A lysine in a loop, close to a cluster of aspartates, was the most distinctive residue of the site on this target, a response regulator (or one domain of it) from an unclassified Duganella.

Target sequence: MHYNQGADCSPLAQCHSTGAKGNFMQPATPQPAGGSVELLGERPRRVIVLDDNEDVANILHDLLTVLGYEVSCHYSASAALAGITAFNPDVCISDLDMPKMNGFEFARAARAIPHSCHLLLIAHSGYDSPASQQAAFEAGFDKYLSKSASVESIIQSIGPSRFFSRD

The starting design was a 66-residue minibinder with two helices: MSEEMEELLRRLEKLIRRIKRIERRYRRRGRGGGRPVKELNILYPMAEEAYKIIMRELRKRARKKQ

The two are predicted to dock like this:
Amino acid sequence: MHYNQGADCSPLAQCHSTGAKGNFMQPATPQPAGGSVELLGERPRRVIVLDDNEDVANILHDLLTVLGYEVSCHYSASAALAGITAFNPDVCISDLDMPKMNGFEFARAARAIPHSCHLLLIAHSGYDSPASQQAAFEAGFDKYLSKSASVESIIQSIGPSRFFSRD
Amino acid sequence: MSEEMEELLRRLEKLIRRIKRIERRYRRRGRGGGRPVKELNILYPMAEEAYKIIMRELRKRARKKQ
């Protein structure tokens, strides 16, 4: 009740950052993998990966897929924006430094998509400065990850997968 | 070890080999502005770390199933 009626973005209000709240999709029909994951009731999050370096995007896609996420990868901001509608992700991890439409412009456009307030936007940058982080949050990102961040940090930022759940 | 565990480990090993091949290709070119090679060098340790994390998680599940 509370997150659907009181936590919904009003038609005219912009979505708030919700790194820890109300960001869960309704359960998809998850395939139990055996073991205790079923008892937690968690479903794997659906992740968009966006990076104009195709090798980086493809490797990150394969990495997150092996870690138990449902993943779609894209090499341009425009393709990723179309993917938000087509793939219906829980999370989007986006590079900031991209040609044509950069990650800040991507985040602003993603937030303009109706009903996107539940989408977790994570900036994934090789540059790490207070100014870059502030600009990312102002553009609509919820979290900021260095590209040198540990895999454990990435999993914690994304949330549950087939193999990993919240405590 | 379950069949699923073995498949995941095989996929991780293939991913690590793929990263090594891509890195060597970029090193042979010697250019590219540095950004593609730098980003790939970050991804290689991530794939190895992911292997360790998956192994630890699968061992936890094996203990719970007995």

Nothing here was measured: the structures were predicted, and every binding outcome was inferred from them. A script chose the swaps, all in the binder, and each variant was built on and compared with the best design so far, called the template.

The first variant, E39I in helix 2, left predicted affinity about the same. It traded an acid for a branched hydrocarbon, but neither it nor the starting design could be placed reliably on the target, so contacts offered no explanation.

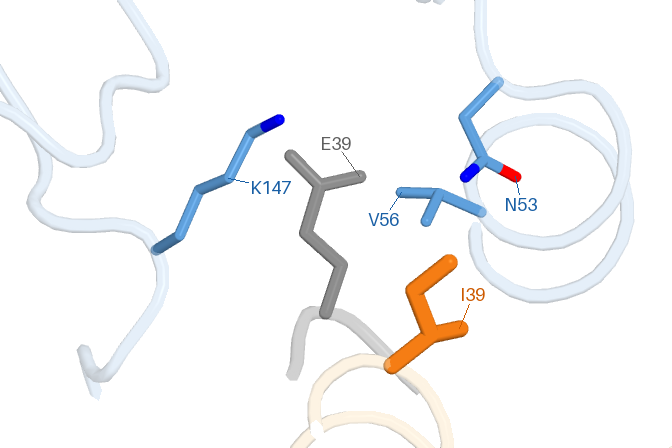
E39I, with the old side chain in gray, the new one in orange, and target Asn53, Val56 and Lys147 in blue. Dashes in these pictures mark polar contacts in a single prediction; the text follows the consensus of the predictions, so the two can differ.

R61I, near the end of helix 2, was expected neither to help nor to hurt. The isoleucine that replaced the charged arginine found no lasting partner on the target.

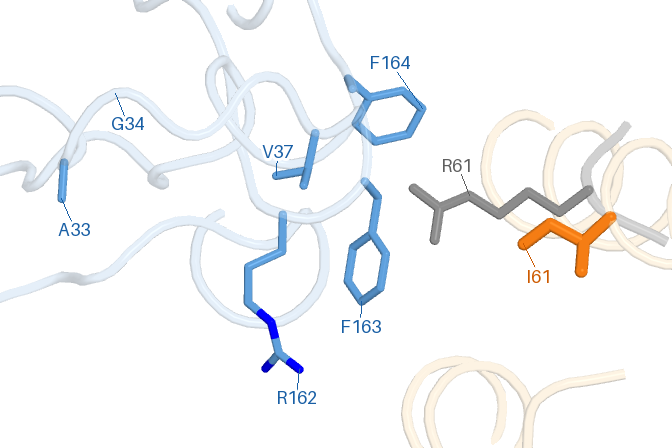
R61I with target Arg162, Phe163 and Phe164.

Pairing R11K with I22T in helix 1 made little difference to predicted affinity. Binder Lys11 lay against target Val66, and binder Thr22 against target Asp55. The template had no dependable pose for comparison, and these contacts brought no evident advantage.

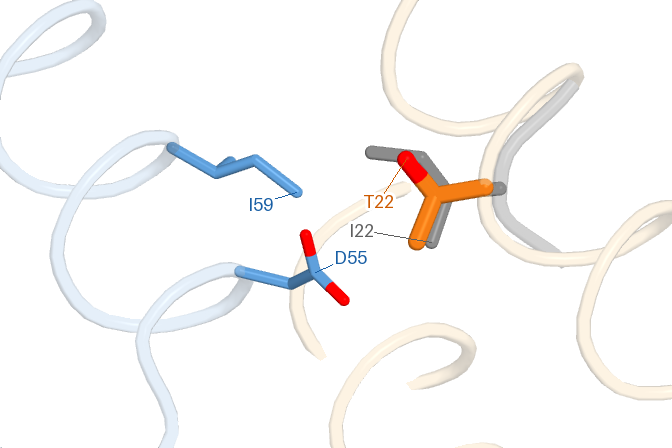
I22T with target Asp55 and Ile59.

With R61K, predicted affinity stayed level. Lysine preserved the positive charge, and the binder's placement remained uncertain.

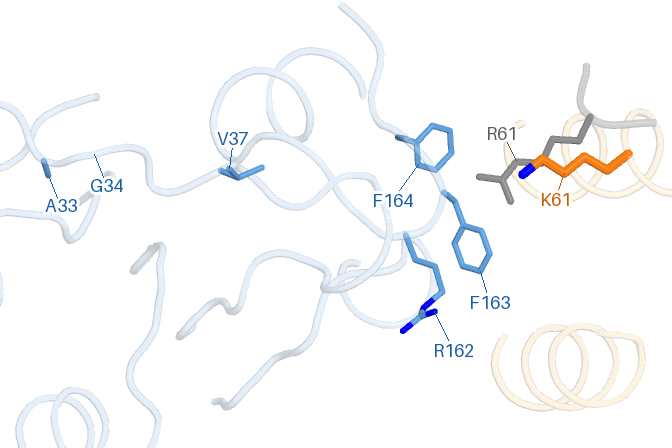
R61K with target Arg162, Phe163 and Phe164.

L40I and A50Y, together in helix 2, were expected to be neutral. Binder Ile40 made no consistent contact, while Tyr50 rested on target Ile59, Leu60, Leu63 and Val151. An aromatic ring generally suits such a hydrophobic patch, but reaching it was not enough in this variant.

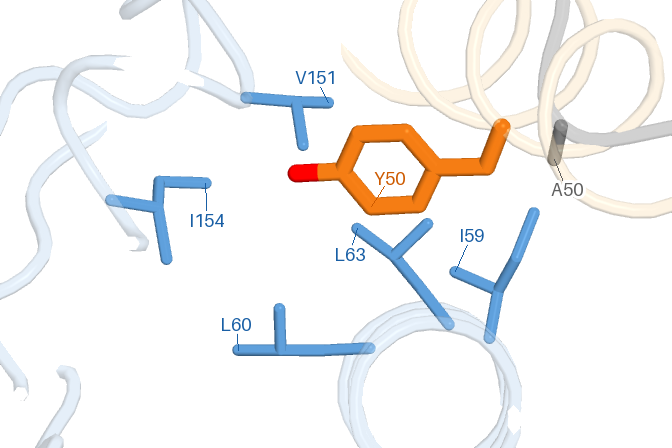
A50Y, with the old binder laid onto the new pose, and target Ile59, Leu60, Leu63 and Val151.

Predicted affinity was much the same after E49M. This helix 2 swap replaced an acid with a flexible nonpolar chain without settling how the binder docked.

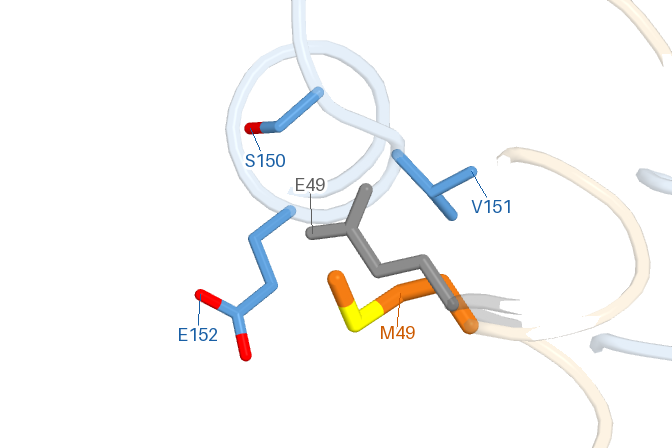
E49M with target Ser150, Val151 and Glu152.

At the same position, E49W also had little expected effect. The broad tryptophan ring touched target Val151 and Glu152, yet covering that surface apparently added little.

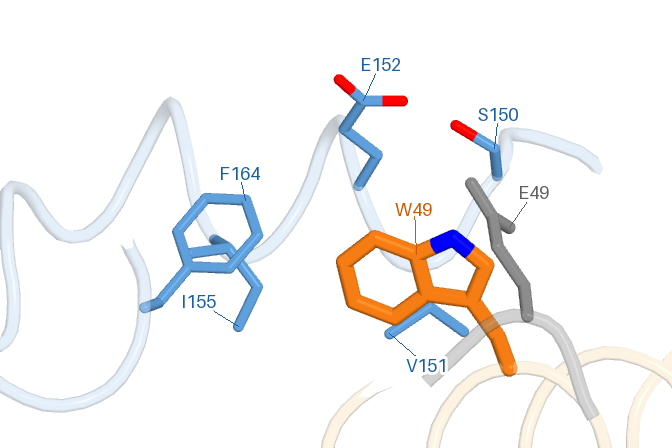
E49W with target Val151, Glu152 and Phe164.

R35V, at the start of helix 2, left predicted affinity essentially unchanged. With a short nonpolar side chain in place of a long cation, there was still no trustworthy pose to interpret.

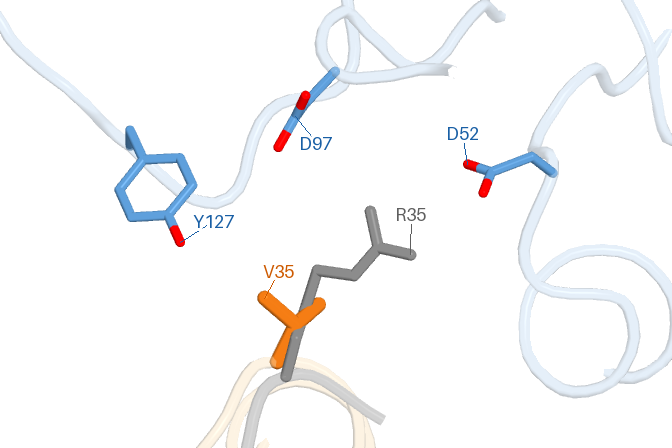
R35V with target Asp52, Asp97 and Tyr127.

Y26W, late in helix 1, was expected to make no real difference. The larger aromatic left the binding geometry unresolved.

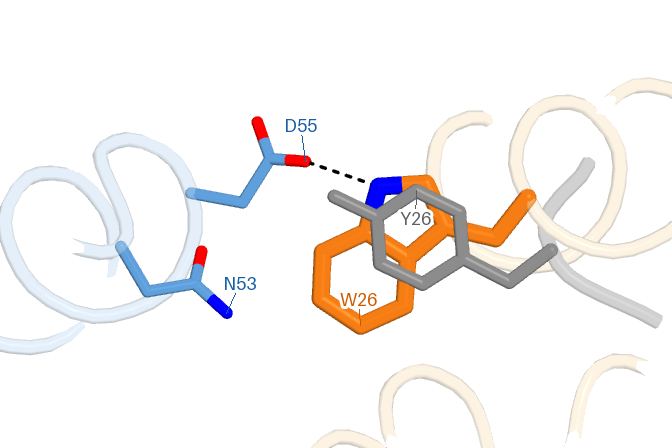
Y26W with target Asn53 and Asp55.

For R61H, predicted affinity was neither higher nor lower, and the pose stayed in doubt. Isoleucine, lysine and histidine had all fared like arginine, suggesting that binder position 61 mattered little in this background. No swap so far had been kept, so the starting design remained the template.

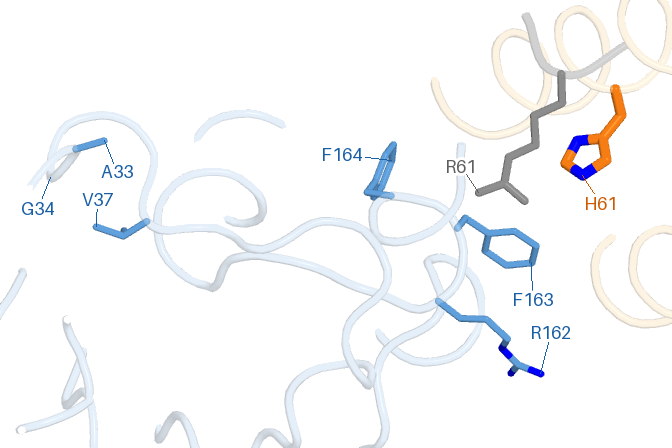
R61H with target Arg162, Phe163 and Phe164.

The next variant combined I22K in helix 1 with M46Q in helix 2, and its predicted affinity was higher. Where the template had no reliable pose, binder Lys22 now lay against target Asp55 and formed a salt bridge with it. Binder Gln46 hydrogen-bonded to the backbone of target Lys147 and Ala149 and leaned on Val151. Charge pairs and hydrogen bonds demand specific partners, so replacing two nonpolar side chains may have fixed each helix in register. Neither swap could be credited alone, and both entered the template.

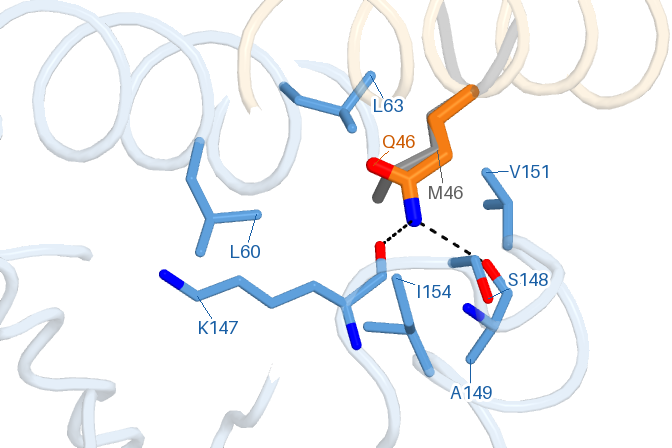
M46Q with target Lys147, Ser148, Ala149 and Val151.

I42N, a turn away from binder Gln46, was expected to help greatly. The isoleucine had touched target Ser148, whereas the asparagine touched both Lys147 and Ser148. Elsewhere, binder Arg11 gained contact with target Val66, and binder Glu39 settled against target Lys147 while losing a hydrogen bond to target Asn53. A small amide probably suited this polar loop better than a branched hydrocarbon, although no hydrogen bond from Asn42 itself was seen. The swap was carried forward.

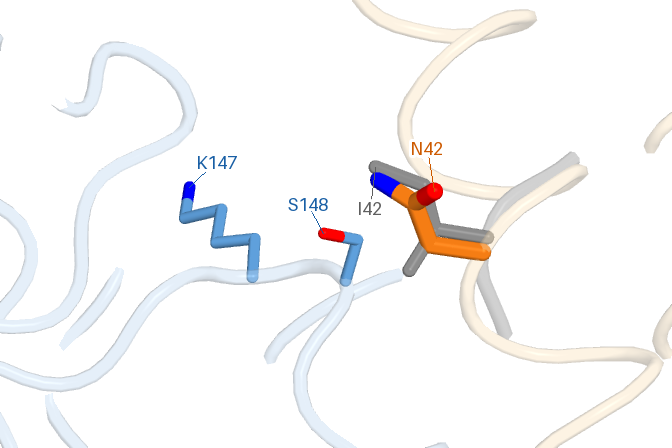
I42N with target Lys147 and Ser148.

Predicted affinity was far lower with L15F, in the middle of helix 1. Binder Leu15 had nestled against Ile59, Asp62 and Leu63 on a target helix, and with phenylalanine the binder could no longer be placed with confidence. Both residues are hydrophobic, so the likely trouble was a rigid ring too bulky for the space. The template kept leucine.

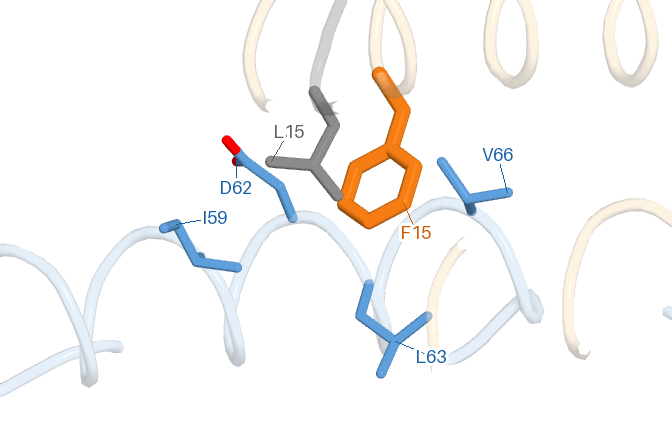
L15F with target Ile59, Asp62, Leu63 and Val66.

P45R, within helix 2, gave much higher predicted affinity. The proline had made no lasting contact, but the arginine hydrogen-bonded to the backbone of target Ser148. Binder Tyr26 also gained a hydrogen bond to target Asn53, and binder Leu43 reached target Leu60. In exchange, binder Glu39 left target Val56, and binder Glu49 lost its bond to the backbone of target Glu152. Proline disrupts helices, so the benefit may have come from a more regular helix as well as the new bond. This variant became the template.

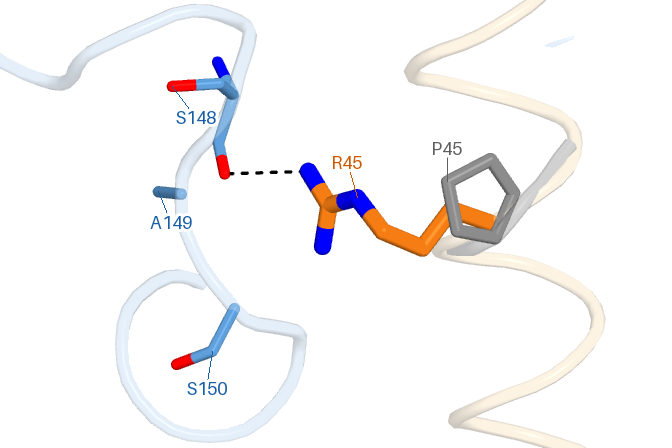
P45R with target Ser148, Ala149 and Ser150.

E6R, a charge reversal early in helix 1, hardly moved predicted affinity. Neither side chain engaged the target steadily, which probably explained the indifference. The bond from binder Tyr26 to target Asn53 disappeared at no apparent cost, and the swap was not kept.

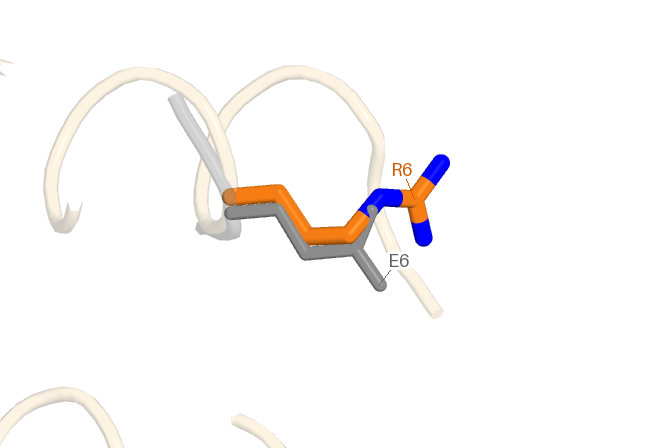
E6R, with no target residue close enough to be drawn.

Made together, L8A in helix 1 and P36T in helix 2 were expected to help. Binder Ala8 retained the leucine's contacts with target Val66 and Phe163. Binder Thr36 hydrogen-bonded to target Asn53, which the proline had only grazed, while binder Tyr26 lost its bond to that residue. Binder Met1 and Met5 came to rest on target Phe163, and binder Ala50 on target Leu67. The smaller alanine may have let the helix approach more closely, and the threonine supplied a polar partner, but their contributions could not be separated. Both joined the template.

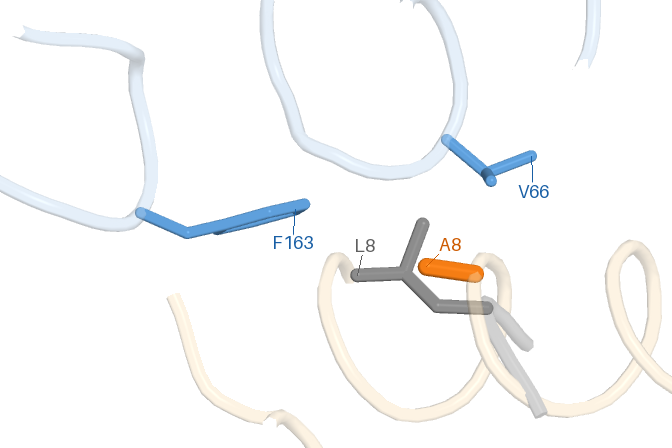
L8A with target Val66 and Phe163.

K38R with E39D, both in helix 2, left predicted affinity about where it was. Binder Arg38 just brushed target Tyr127, where the lysine had no steady partner. Like the glutamate before it, binder Asp39 formed a salt bridge with target Lys147 while sitting near the like charge of target Asp51, and it also touched target Val56. Binder Arg35 gained a salt bridge to target Asp52 and a hydrogen bond to the backbone of target Asp97. Both swaps conserved charge, perhaps preserving the balance of attraction and repulsion, though why the added contacts brought nothing was unclear. Neither was retained.

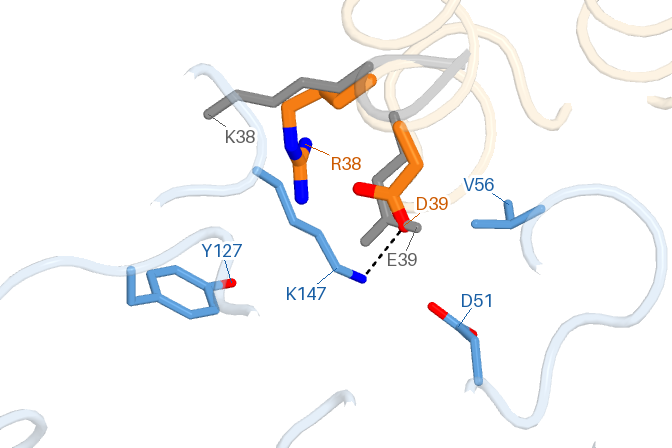
E39D and K38R with target Asp51, Val56, Tyr127 and Lys147.

The best design overall carried L8A, I22K, P36T, I42N, P45R and M46Q. Its interface was confidently modelled, and its predicted affinity was far higher than that of the starting design.

Final sequence: MSEEMEEALRRLEKLIRRIKRKERRYRRRGRGGGRTVKELNNLYRQAEEAYKIIMRELRKRARKKQ

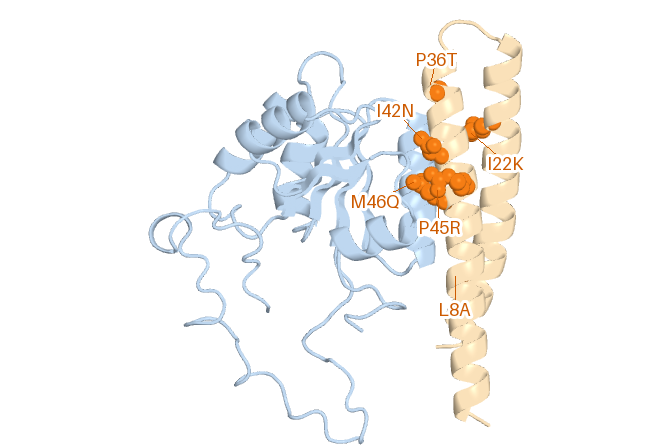
The final complex, with the target in pale blue, the binder in pale orange, and side chains that differ from the start as orange spheres.

Overall, the predictions favored a compact hydrophobic core with polar edges. Binder Leu15, Ile19 and Leu43 covered the target helix around Ile59, binder Ala8 and Leu12 met target Val66, and binder Ala50, Ile53 and Ile54 lay across target Leu67, Val151 and Phe164. Along the target loop from Lys147 to Ala149, the preference was for polar binder side chains: a small amide at 42, and longer groups at 45 and 46 that could bond to the backbone. A small hydrogen-bonding residue at binder position 36 complemented target Asn53.

Around this core, binder Lys22, Arg18, Arg35 and Arg56 paired with target acids, and an acid at binder position 39 paired with target Lys147. Many of these roles rested on the final model alone, and the swaps kept at 8, 22, 36 and 46 were tested only in pairs. The predictions argued against a bulky ring at 15, a branched hydrophobe at 42 and proline within helix 2, especially at 45, and they showed no reward for the changes tried at binder positions 6 and 61.